# A helical minibinder against a flavodoxin-like fold protein

The starting design was a 63-residue minibinder of three helices, set against a flavodoxin-like fold domain-containing protein from Pseudomonadota. Computation, not experiment, lay behind every structure and every effect on binding described here.

Target sequence: MTKTLVLLFHPNLAASTTNAAFAKSAIAVEGVSVVDMQARYPDGVIDMFTDAEVDAQMLLDADRIVLQFPLQWYATPALLKAWQDAVLTRMYYINAATEGDLLFGTPIMVAVTAGNIPNAYTPEGQNYYDIDALLTPLKATAYRCGLPWHAPHVVYNAGKLDPSSLSAAADGYADALRAFIAATESSSTSEAA

Starting binder: MLTPEQREKRKRKYANFERLLASLLAGNGSDGDKEAARQMQEQLLEFAAEFGFPELREIADAR

Computed backbone of the complex, before any changes:
């Protein structure tokens, strides 16, 4: 069974019914593990030489990675940025031969929740830029790190969904994870040779 | 030194990445997106060859 690692970055998961429902739905998918990053780093501090070693090994053990987070001020939560600064700097600048080089080729997808309707993220809407544009810094990071970038999963109206819509969105996230797994599994190494 | 299992896992990752890049190059993306994909493809093929998987370039060239 291949391993799918979901890193969940939410500053207050207990207060977010949408992200909590998505985490629960993700855990139900075979081969998926969800790690609550805020619970791992409650003070938001990540030591590059100690904490980041464990996280680096966790990434290297994964067959694919998902970053799950709410969009906050058009960007990631602060902890996700701190995690990139600590863990990716360690892996790609300090331990490239034993960590970054071994992560090269590991597929990555983001699962982002946005608090507004889809039209808000168009030139006709309040926010002007679409979600893909707002994710460009993460896309650039994936490119620089040699991580195959798969289409983001975006859920709009986060925090405003009625129960049936939330249930449907959570099911849709599970389906997106299954599609990501299917797209990133190879049937045979003989085809690769 | 990588185990046989770790080596095969990396080969699968590189082959999957090559297929993704080939799809992007064949698609309707902008000239800039295609240039980025082409540059990444060359990096991948060089990296795979250094890893001991030079056959990936033959696979890519056959498309």
């Amino acid at each position: 069974m291949t391993k799918t690692l979901v890193l969940l970055f939410h500053p207050n998961l207990a207060a977010s019914t949408t992200n909590a429902a998505f985490a629960k739905s993700a855990i139900a998918v075979e081969g998926v593990s969800v790690v609550d990053m805020q619970a791992r780093y409650p003070d938001g501090v990540i030591d590059m030489f100690t904490d980041a070693e464990v996280d680096a090994q966790m990434l290297l053990d994964a067959d694919r990675i998902v970053l799950q987070f709410p969009l906050q001020w058009y960007a990631t939560p602060a902890l996700l940025k701190a995690w990139q600064d600590a863990v990716l700097t360690r892996m790609y600048y300090i331990n490239a031969a034993t960590e970054g080089d071994l992560l090269f080729g590991t597929p990555i997808m983001v699962a982002v929740t946005a608090g507004n309707i889809p039209n808000a993220y168009t030139p006709e809407g309040q926010n002007y830029y679409d979600i893909d544009a707002l994710l460009t810094p993460l896309k650039a990071t994936a490119y620089r790190c040699g991580l195959p970038w798969h289409a983001p999963h975006v859920v709009y109206n986060a925090g405003k969904l009625d129960p049936s819509s939330l249930s449907a969105a959570a099911d849709g996230y599970a389906d997106a994870l299954r599609a990501f797994i299917a797209a990133t599994e190879s049937s045979s190494t003989s085809e690769a040779a | 030194m990588l185990t046989p299992e770790q080596r095969e896992k990396r080969k699968r990752k590189y082959a999957n990445f090559e297929r993704l890049l080939a799809s992007l190059l064949a698609g309707n993306g902008s000239d800039g997106d295609k240039e980025a994909a082409r540059q990444m493809q060359e990096q991948l093929l060089e990296f795979a060859a250094e890893f001991g998987f030079p056959e990936l370039r033959e696979i890519a060239d056959a498309r």

Helix 1 made most of the contacts. Its Lys9 formed a salt bridge with target Asp63, its Lys13 lay across target Gly105 and Thr106, and its Phe17 and Leu20 met target Pro148. From helix 2, Met40 rested on target Tyr143 and Phe47 on target Asp101 and Phe104. Helix 3 reached the target's C-terminal tail through Ile59.

Each design was built from, and compared with, the best one so far, called the reference. Every swap was in the binder.

## The rim and the polar face of helix 1

When alanine 36 was changed to isoleucine, the binder was predicted to bind worse. Ala36, in helix 2, had only grazed target Tyr143, and the new design could not be placed reliably. A bulkier, branched side chain may have been hard to fit beside that ring.

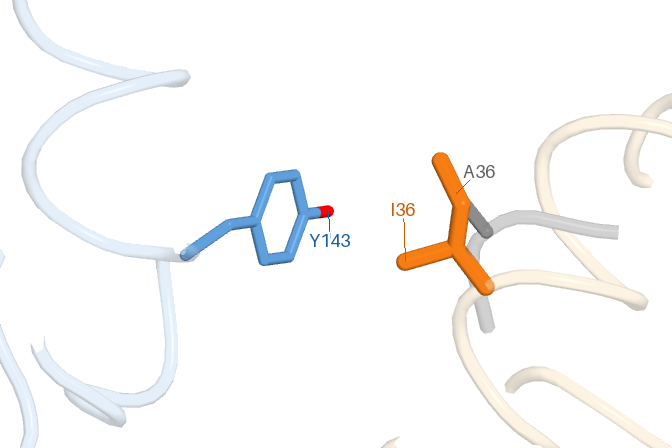
Alanine 36 to isoleucine beside target Tyr143, with the old side chain gray, the new one orange and the target blue. These views use one predicted model apiece and draw its polar contacts as dashes; some don't hold up in repeat predictions, and the text doesn't count them.

Against the target, the phenylalanine 53 to methionine design performed worse in the model than the reference. This loop residue had made only glancing contact with target Ala192. With methionine the binding position became uncertain, which so slight a contact did not explain.

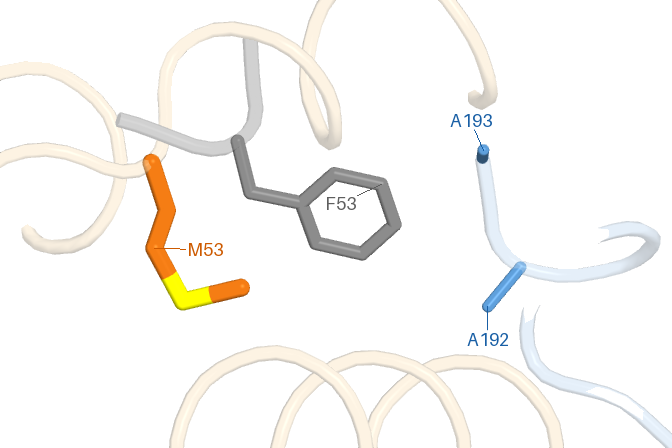
Phenylalanine 53 to methionine, laid onto the reference pose near target Ala192 and Ala193.

For glutamate 8 to tyrosine, the computed verdict was an impaired binder. Glu8, in helix 1, had brushed target Thr189, and no dependable arrangement emerged with tyrosine. The swap may have cost a soluble, helix-friendly residue without finding a place for the ring.

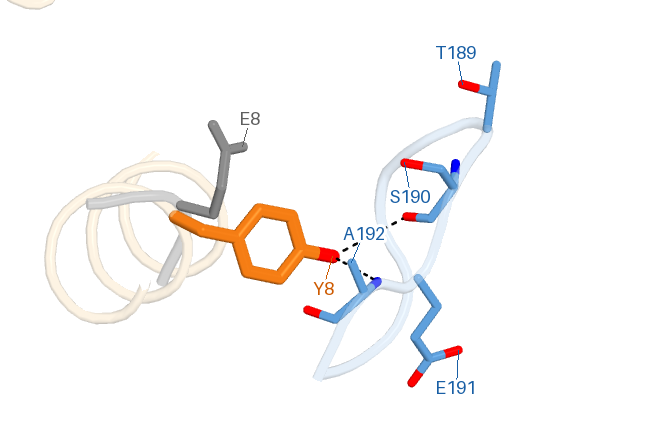
Glutamate 8 to tyrosine beside target Thr189 through Ala192.

One design combined glutamate 8 to alanine, lysine 9 to tyrosine, asparagine 16 to lysine and glutamine 39 to arginine. Owing to these swaps, the modelled interaction was undermined. Binder Lys9 had engaged target Asp63 and the Asp61 backbone, and binder Asn16 had hydrogen-bonded to the backbone of target Thr184. The binder's Glu8 and Gln39 had merely skimmed the surface. The new contacts were unresolved, and no single swap could be blamed.

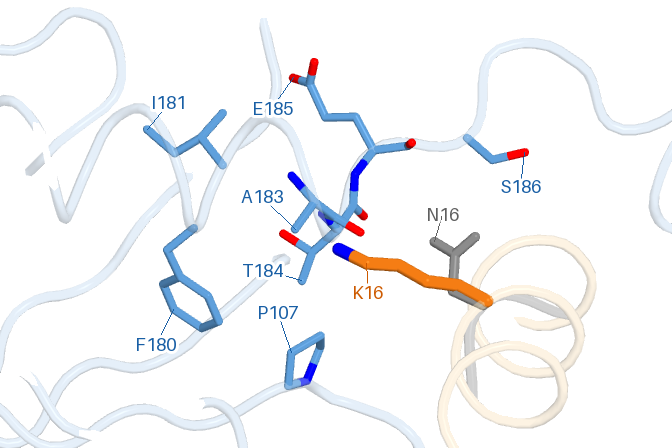
Asparagine 16 to lysine, laid onto the reference pose near target Pro107, Thr184 and Ser186.

With lysine 13 changed to histidine, the target was expected to be held more weakly. Lys13 had stretched over target Gly105 and Thr106, hydrogen-bonding to the latter, whereas the variant found no clear placement. Shorter and mostly neutral, histidine probably could not match the reach of lysine's flexible chain and charged tip.

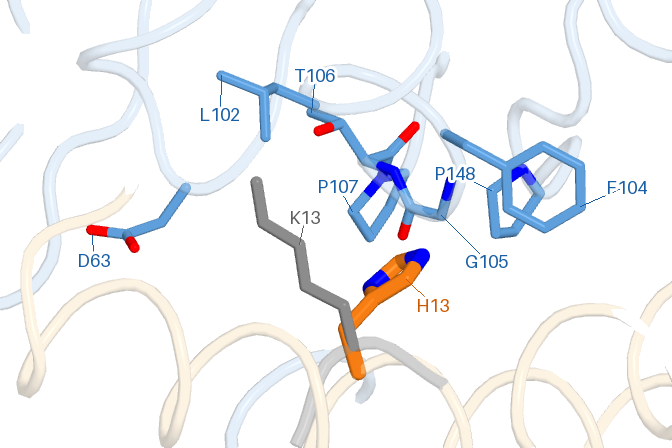
Lysine 13 to histidine, laid onto the reference pose near target Phe104, Gly105 and Thr106.

When glutamate 8 was changed to asparagine, predicted binding was worse. The light touch on target Thr189 gave way to an ill-defined complex. Since a small polar residue and a large aromatic one both fared poorly here, glutamate's charge or helical preference may have mattered more than its contact.

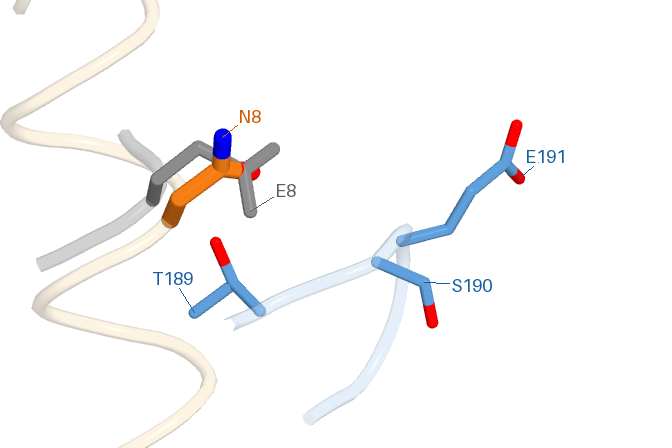
Glutamate 8 to asparagine beside target Thr189, Ser190 and Glu191.

The lysine 9 to asparagine design was computed to perform worse than the reference. Lys9 had paired with target Asp63 and donated a hydrogen bond to the backbone of target Asp61. The variant's position was unreliable, but a short, neutral amide cannot form a salt bridge, a likely reason for the loss.

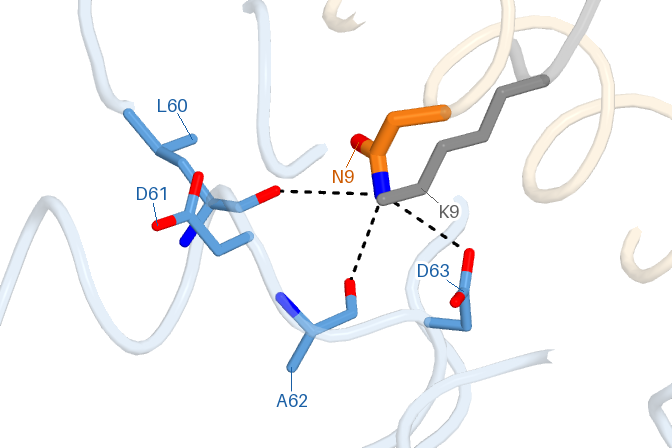
Lysine 9 to asparagine beside target Leu60 through Asp63.

## The hydrophobic face and helix 3

The predicted verdict on leucine 44 to methionine was an impaired binder. Leu44, in helix 2, had lain just within reach of target Phe104, and the variant had no settled binding position. Both side chains are hydrophobic, so leucine's branched, less flexible shape may have been what counted.

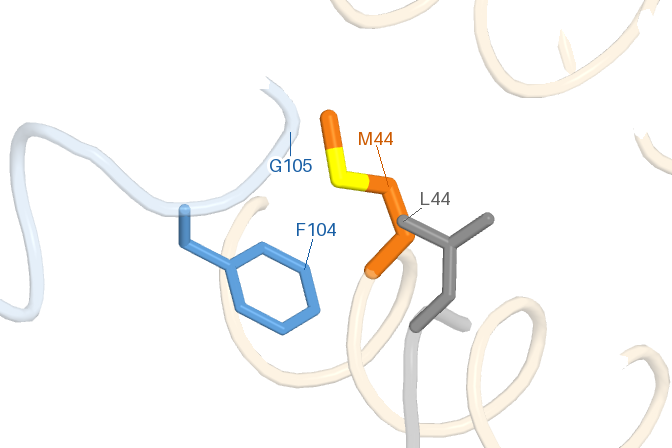
Leucine 44 to methionine beside target Phe104 and Gly105.

The swap of phenylalanine 17 to tryptophan undermined the computed interaction. Phe17 had pressed against target Phe104, Gly146 and Pro148, but with tryptophan no trustworthy complex emerged. The larger double ring may have crowded this patch and kept helix 1 from lying close.

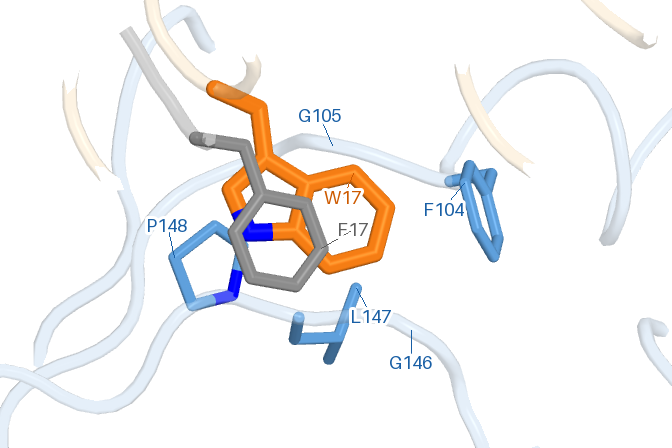
Phenylalanine 17 to tryptophan among target Phe104, Gly146 and Pro148.

With glutamate 55 changed to tryptophan, the predicted hold on the target was weaker. Glu55, in helix 3, had no lasting contact with the target, and the variant could not be positioned with confidence. The contacts therefore offered no explanation.

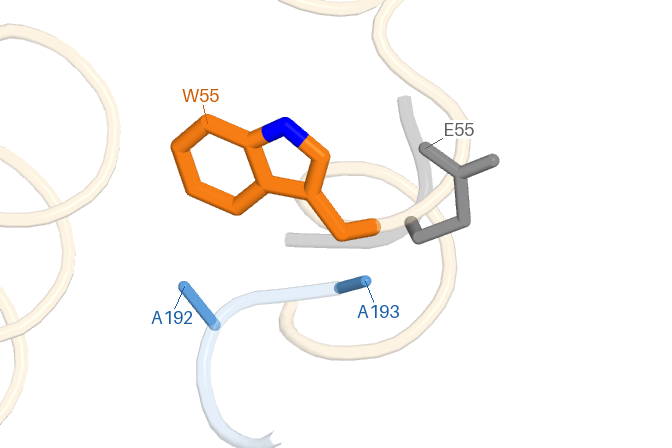
Glutamate 55 to tryptophan, laid onto the reference pose near target Ala192 and Ala193.

## Around target Tyr143, Phe104 and Asp101

When methionine 40 was changed to leucine, the binder was expected to bind worse. Met40 had leaned on target Tyr143, while leucine left the placement in doubt. An unbranched, sulfur-containing chain can mould itself to an aromatic ring, and leucine perhaps could not. The starting design remained the reference.

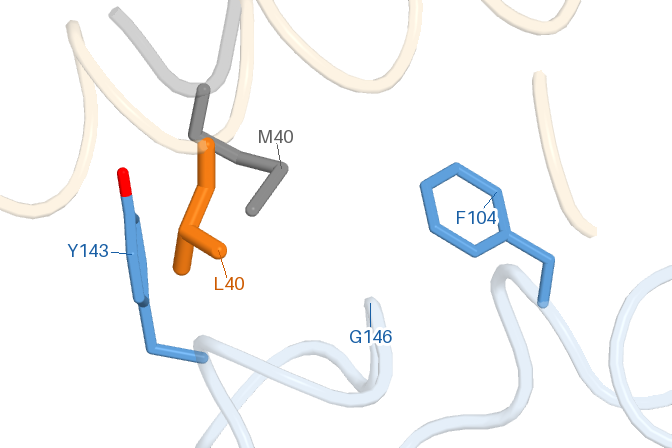
Methionine 40 to leucine beside target Phe104, Tyr143 and Gly146.

Against the target, the glutamine 43 to arginine design was predicted to perform far better than the reference, and replaced it. Gln43, in helix 2, had scarcely reached target Tyr143. Arginine lay against target Phe104 and hydrogen-bonded to the backbone of target Tyr143 and Arg144. Elsewhere, binder Ala36 and Gln39 engaged target Tyr143, and binder Phe17 reached target Gly105.

Arginine offers a long stem for packing and a broad tip that donates hydrogen bonds to backbone carbonyls. That combination apparently anchored helix 2 well enough to outweigh the nearby positive charge of target Arg144.

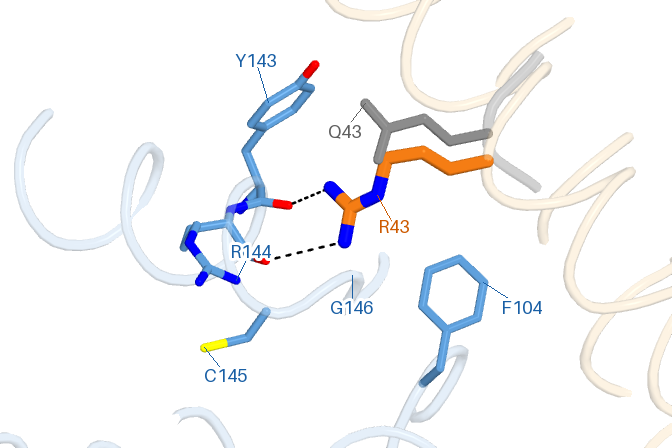
Glutamine 43 to arginine among target Phe104, Tyr143 and Arg144.

For lysine 13 to tyrosine, the computed verdict was a severely impaired binder. Lys13 had still rested on target Gly105 and Thr106, with its hydrogen bond intact, and without it the complex lost definition despite binder Arg43. As with histidine, a rigid ring seemed a poor substitute for a slender, charged chain against this target loop.

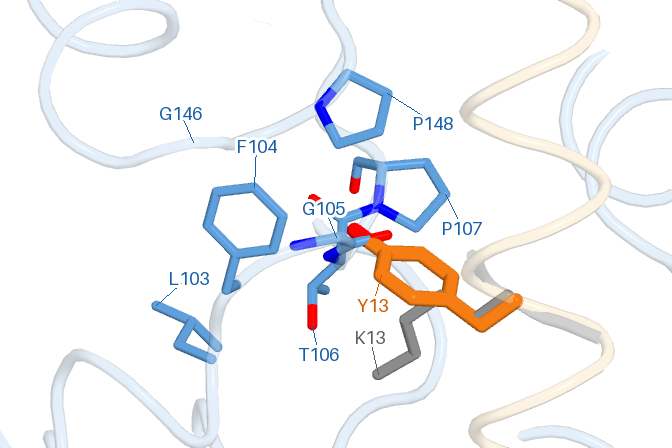
Lysine 13 to tyrosine, laid onto the reference pose near target Phe104 through Pro107.

Owing to the swap of phenylalanine 47 to isoleucine, the modelled interaction was greatly undermined. Isoleucine still met target Asp101 and Phe104, and binder Arg10 and Tyr14 gained hydrogen bonds to the target backbone. However, binder Gln39 and Arg43 lost their hydrogen bonds to target Tyr143. The smaller side chain may have let helix 2 settle less favorably.

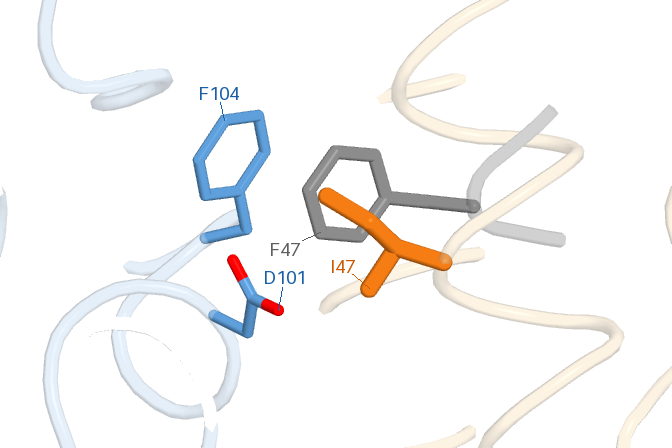
Phenylalanine 47 to isoleucine beside target Asp101 and Phe104.

With phenylalanine 51 changed to histidine, the target was predicted to be held more tightly, and this design became the reference. Phe51, in helix 2, had rested on target Leu102, whereas histidine only brushed target Asp101. Binder Leu2 now packed against target Leu102, and binder Arg10 and Lys13 hydrogen-bonded to the backbone of target Asp101 and Leu102, respectively. Some contacts with target Thr106 and Tyr143 were lost. A smaller, more polar ring may have suited this acidic edge and allowed helix 1 closer.

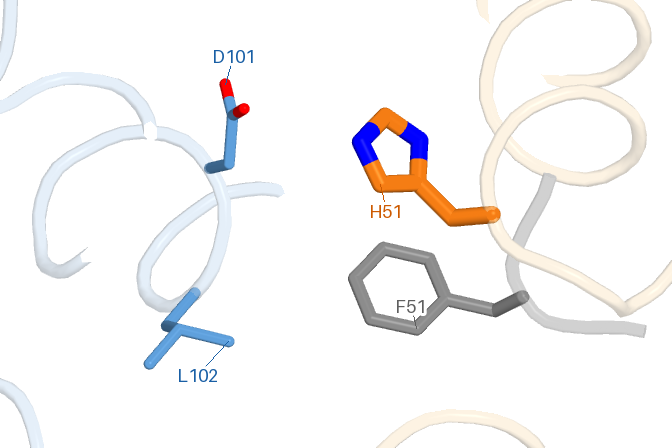
Phenylalanine 51 to histidine beside target Asp101 and Leu102.

When phenylalanine 47 was changed to isoleucine in this reference, which carried Arg43 and His51, predicted binding was far worse. Packing against target Asp101 and Phe104 again survived while other contacts rearranged. Binder Arg10 and Lys13 lost hydrogen bonds to the backbone of those same residues, and binder Arg12 no longer packed against target Ser186. New contacts from binder Arg10, Tyr14 and Ala36 apparently did not compensate.

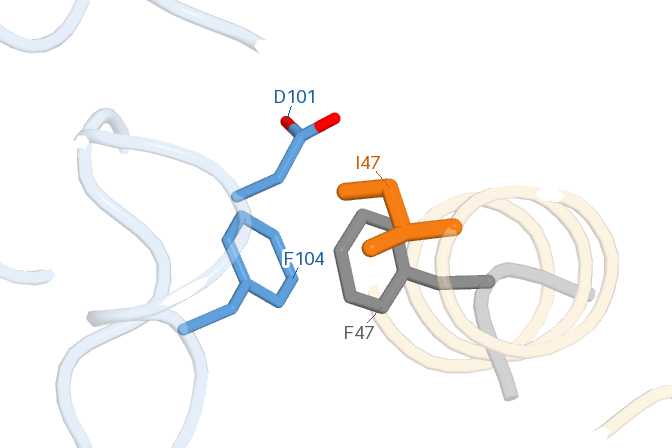
Phenylalanine 47 to isoleucine, with target Asp101 and Phe104 drawn.

## Helix 1 and the target's tail

The next design combined arginine 10 to isoleucine, arginine 12 to glutamate, phenylalanine 17 to valine and phenylalanine 47 to isoleucine. It was computed to perform better than the reference, and all four swaps were carried forward.

The binder shifted on the target. Its Ile10 had no persistent contact where arginine had bonded to the backbone of target Asp101. Its Glu12 kept arginine's packing against target Ser186 but not the hydrogen bond. Val17 retained only target Pro148 from phenylalanine's broad patch, while Ile47 still met target Asp101 and Phe104. Binder Lys13, Asn16 and Ala36 gained packing, as binder Leu2, Tyr14 and Leu20 lost some.

Isoleucine 47, very costly alone, was thus tolerated in company. Trimming several large side chains together may have permitted a different seating, but no individual swap could be credited.

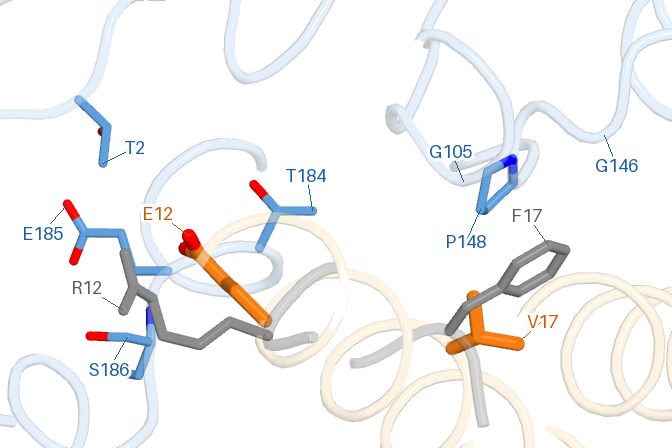
Phenylalanine 17 to valine and arginine 12 to glutamate near target Gly105, Pro148 and Ser186.

For glutamate 12 to arginine, the predicted verdict was an improved binder, and the swap was kept. Glu12 had lain against target Ser186, whereas the restored arginine formed a salt bridge with target Asp63. Binder Arg43 also gained a salt bridge with target Asp101. These charge pairs probably outweighed the loss of binder Lys13's contacts with target Thr106 and the approach of binder Glu8 to the similarly charged target Glu191.

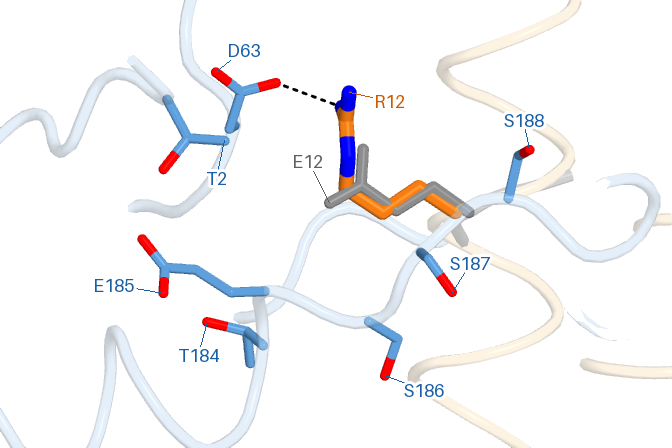
Glutamate 12 to arginine near target Asp63 and Thr184 through Ser188.

## The interface as a whole

That design was the best overall, with a confidently modelled interface and far better predicted binding than the start. It differed from the start by carrying Ile10, Val17, Arg43, Ile47 and His51.

Final binder: MLTPEQREKIKRKYANVERLLASLLAGNGSDGDKEAARQMQERLLEIAAEHGFPELREIADAR

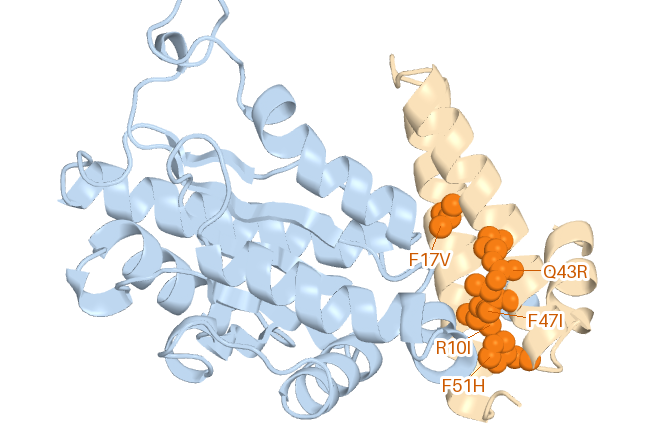
The whole final complex, with the target pale blue, the binder pale orange and side chains that differ from the start as orange spheres.

The predictions favored a binder that covered target Phe104, Tyr143 and Pro148 with hydrophobic side chains and met target Asp63 and Asp101 with positive charge. On helix 2, that meant above all a long, basic arginine at position 43, the largest single-swap gain. It was accompanied by a small alanine at 36, a pliable methionine at 40, leucine at 44 and a polar histidine at 51. On helix 1, the predictions favored long, positively charged residues at 9, 12 and 13, able to reach target Asp63 or the target's backbone, with hydrophobic residues at 17 and 20 over target Pro148.

They disfavored rings at binder position 13, extra bulk at 17 or 36, asparagine at 9, and exchanging leucine and methionine at 40 or 44. Even the peripheral positions 8, 53 and 55 did better with their original residues. At position 47, they favored phenylalanine over isoleucine as a lone swap, and accepted isoleucine only alongside helix 1 changes, in a binder that sat differently on the target.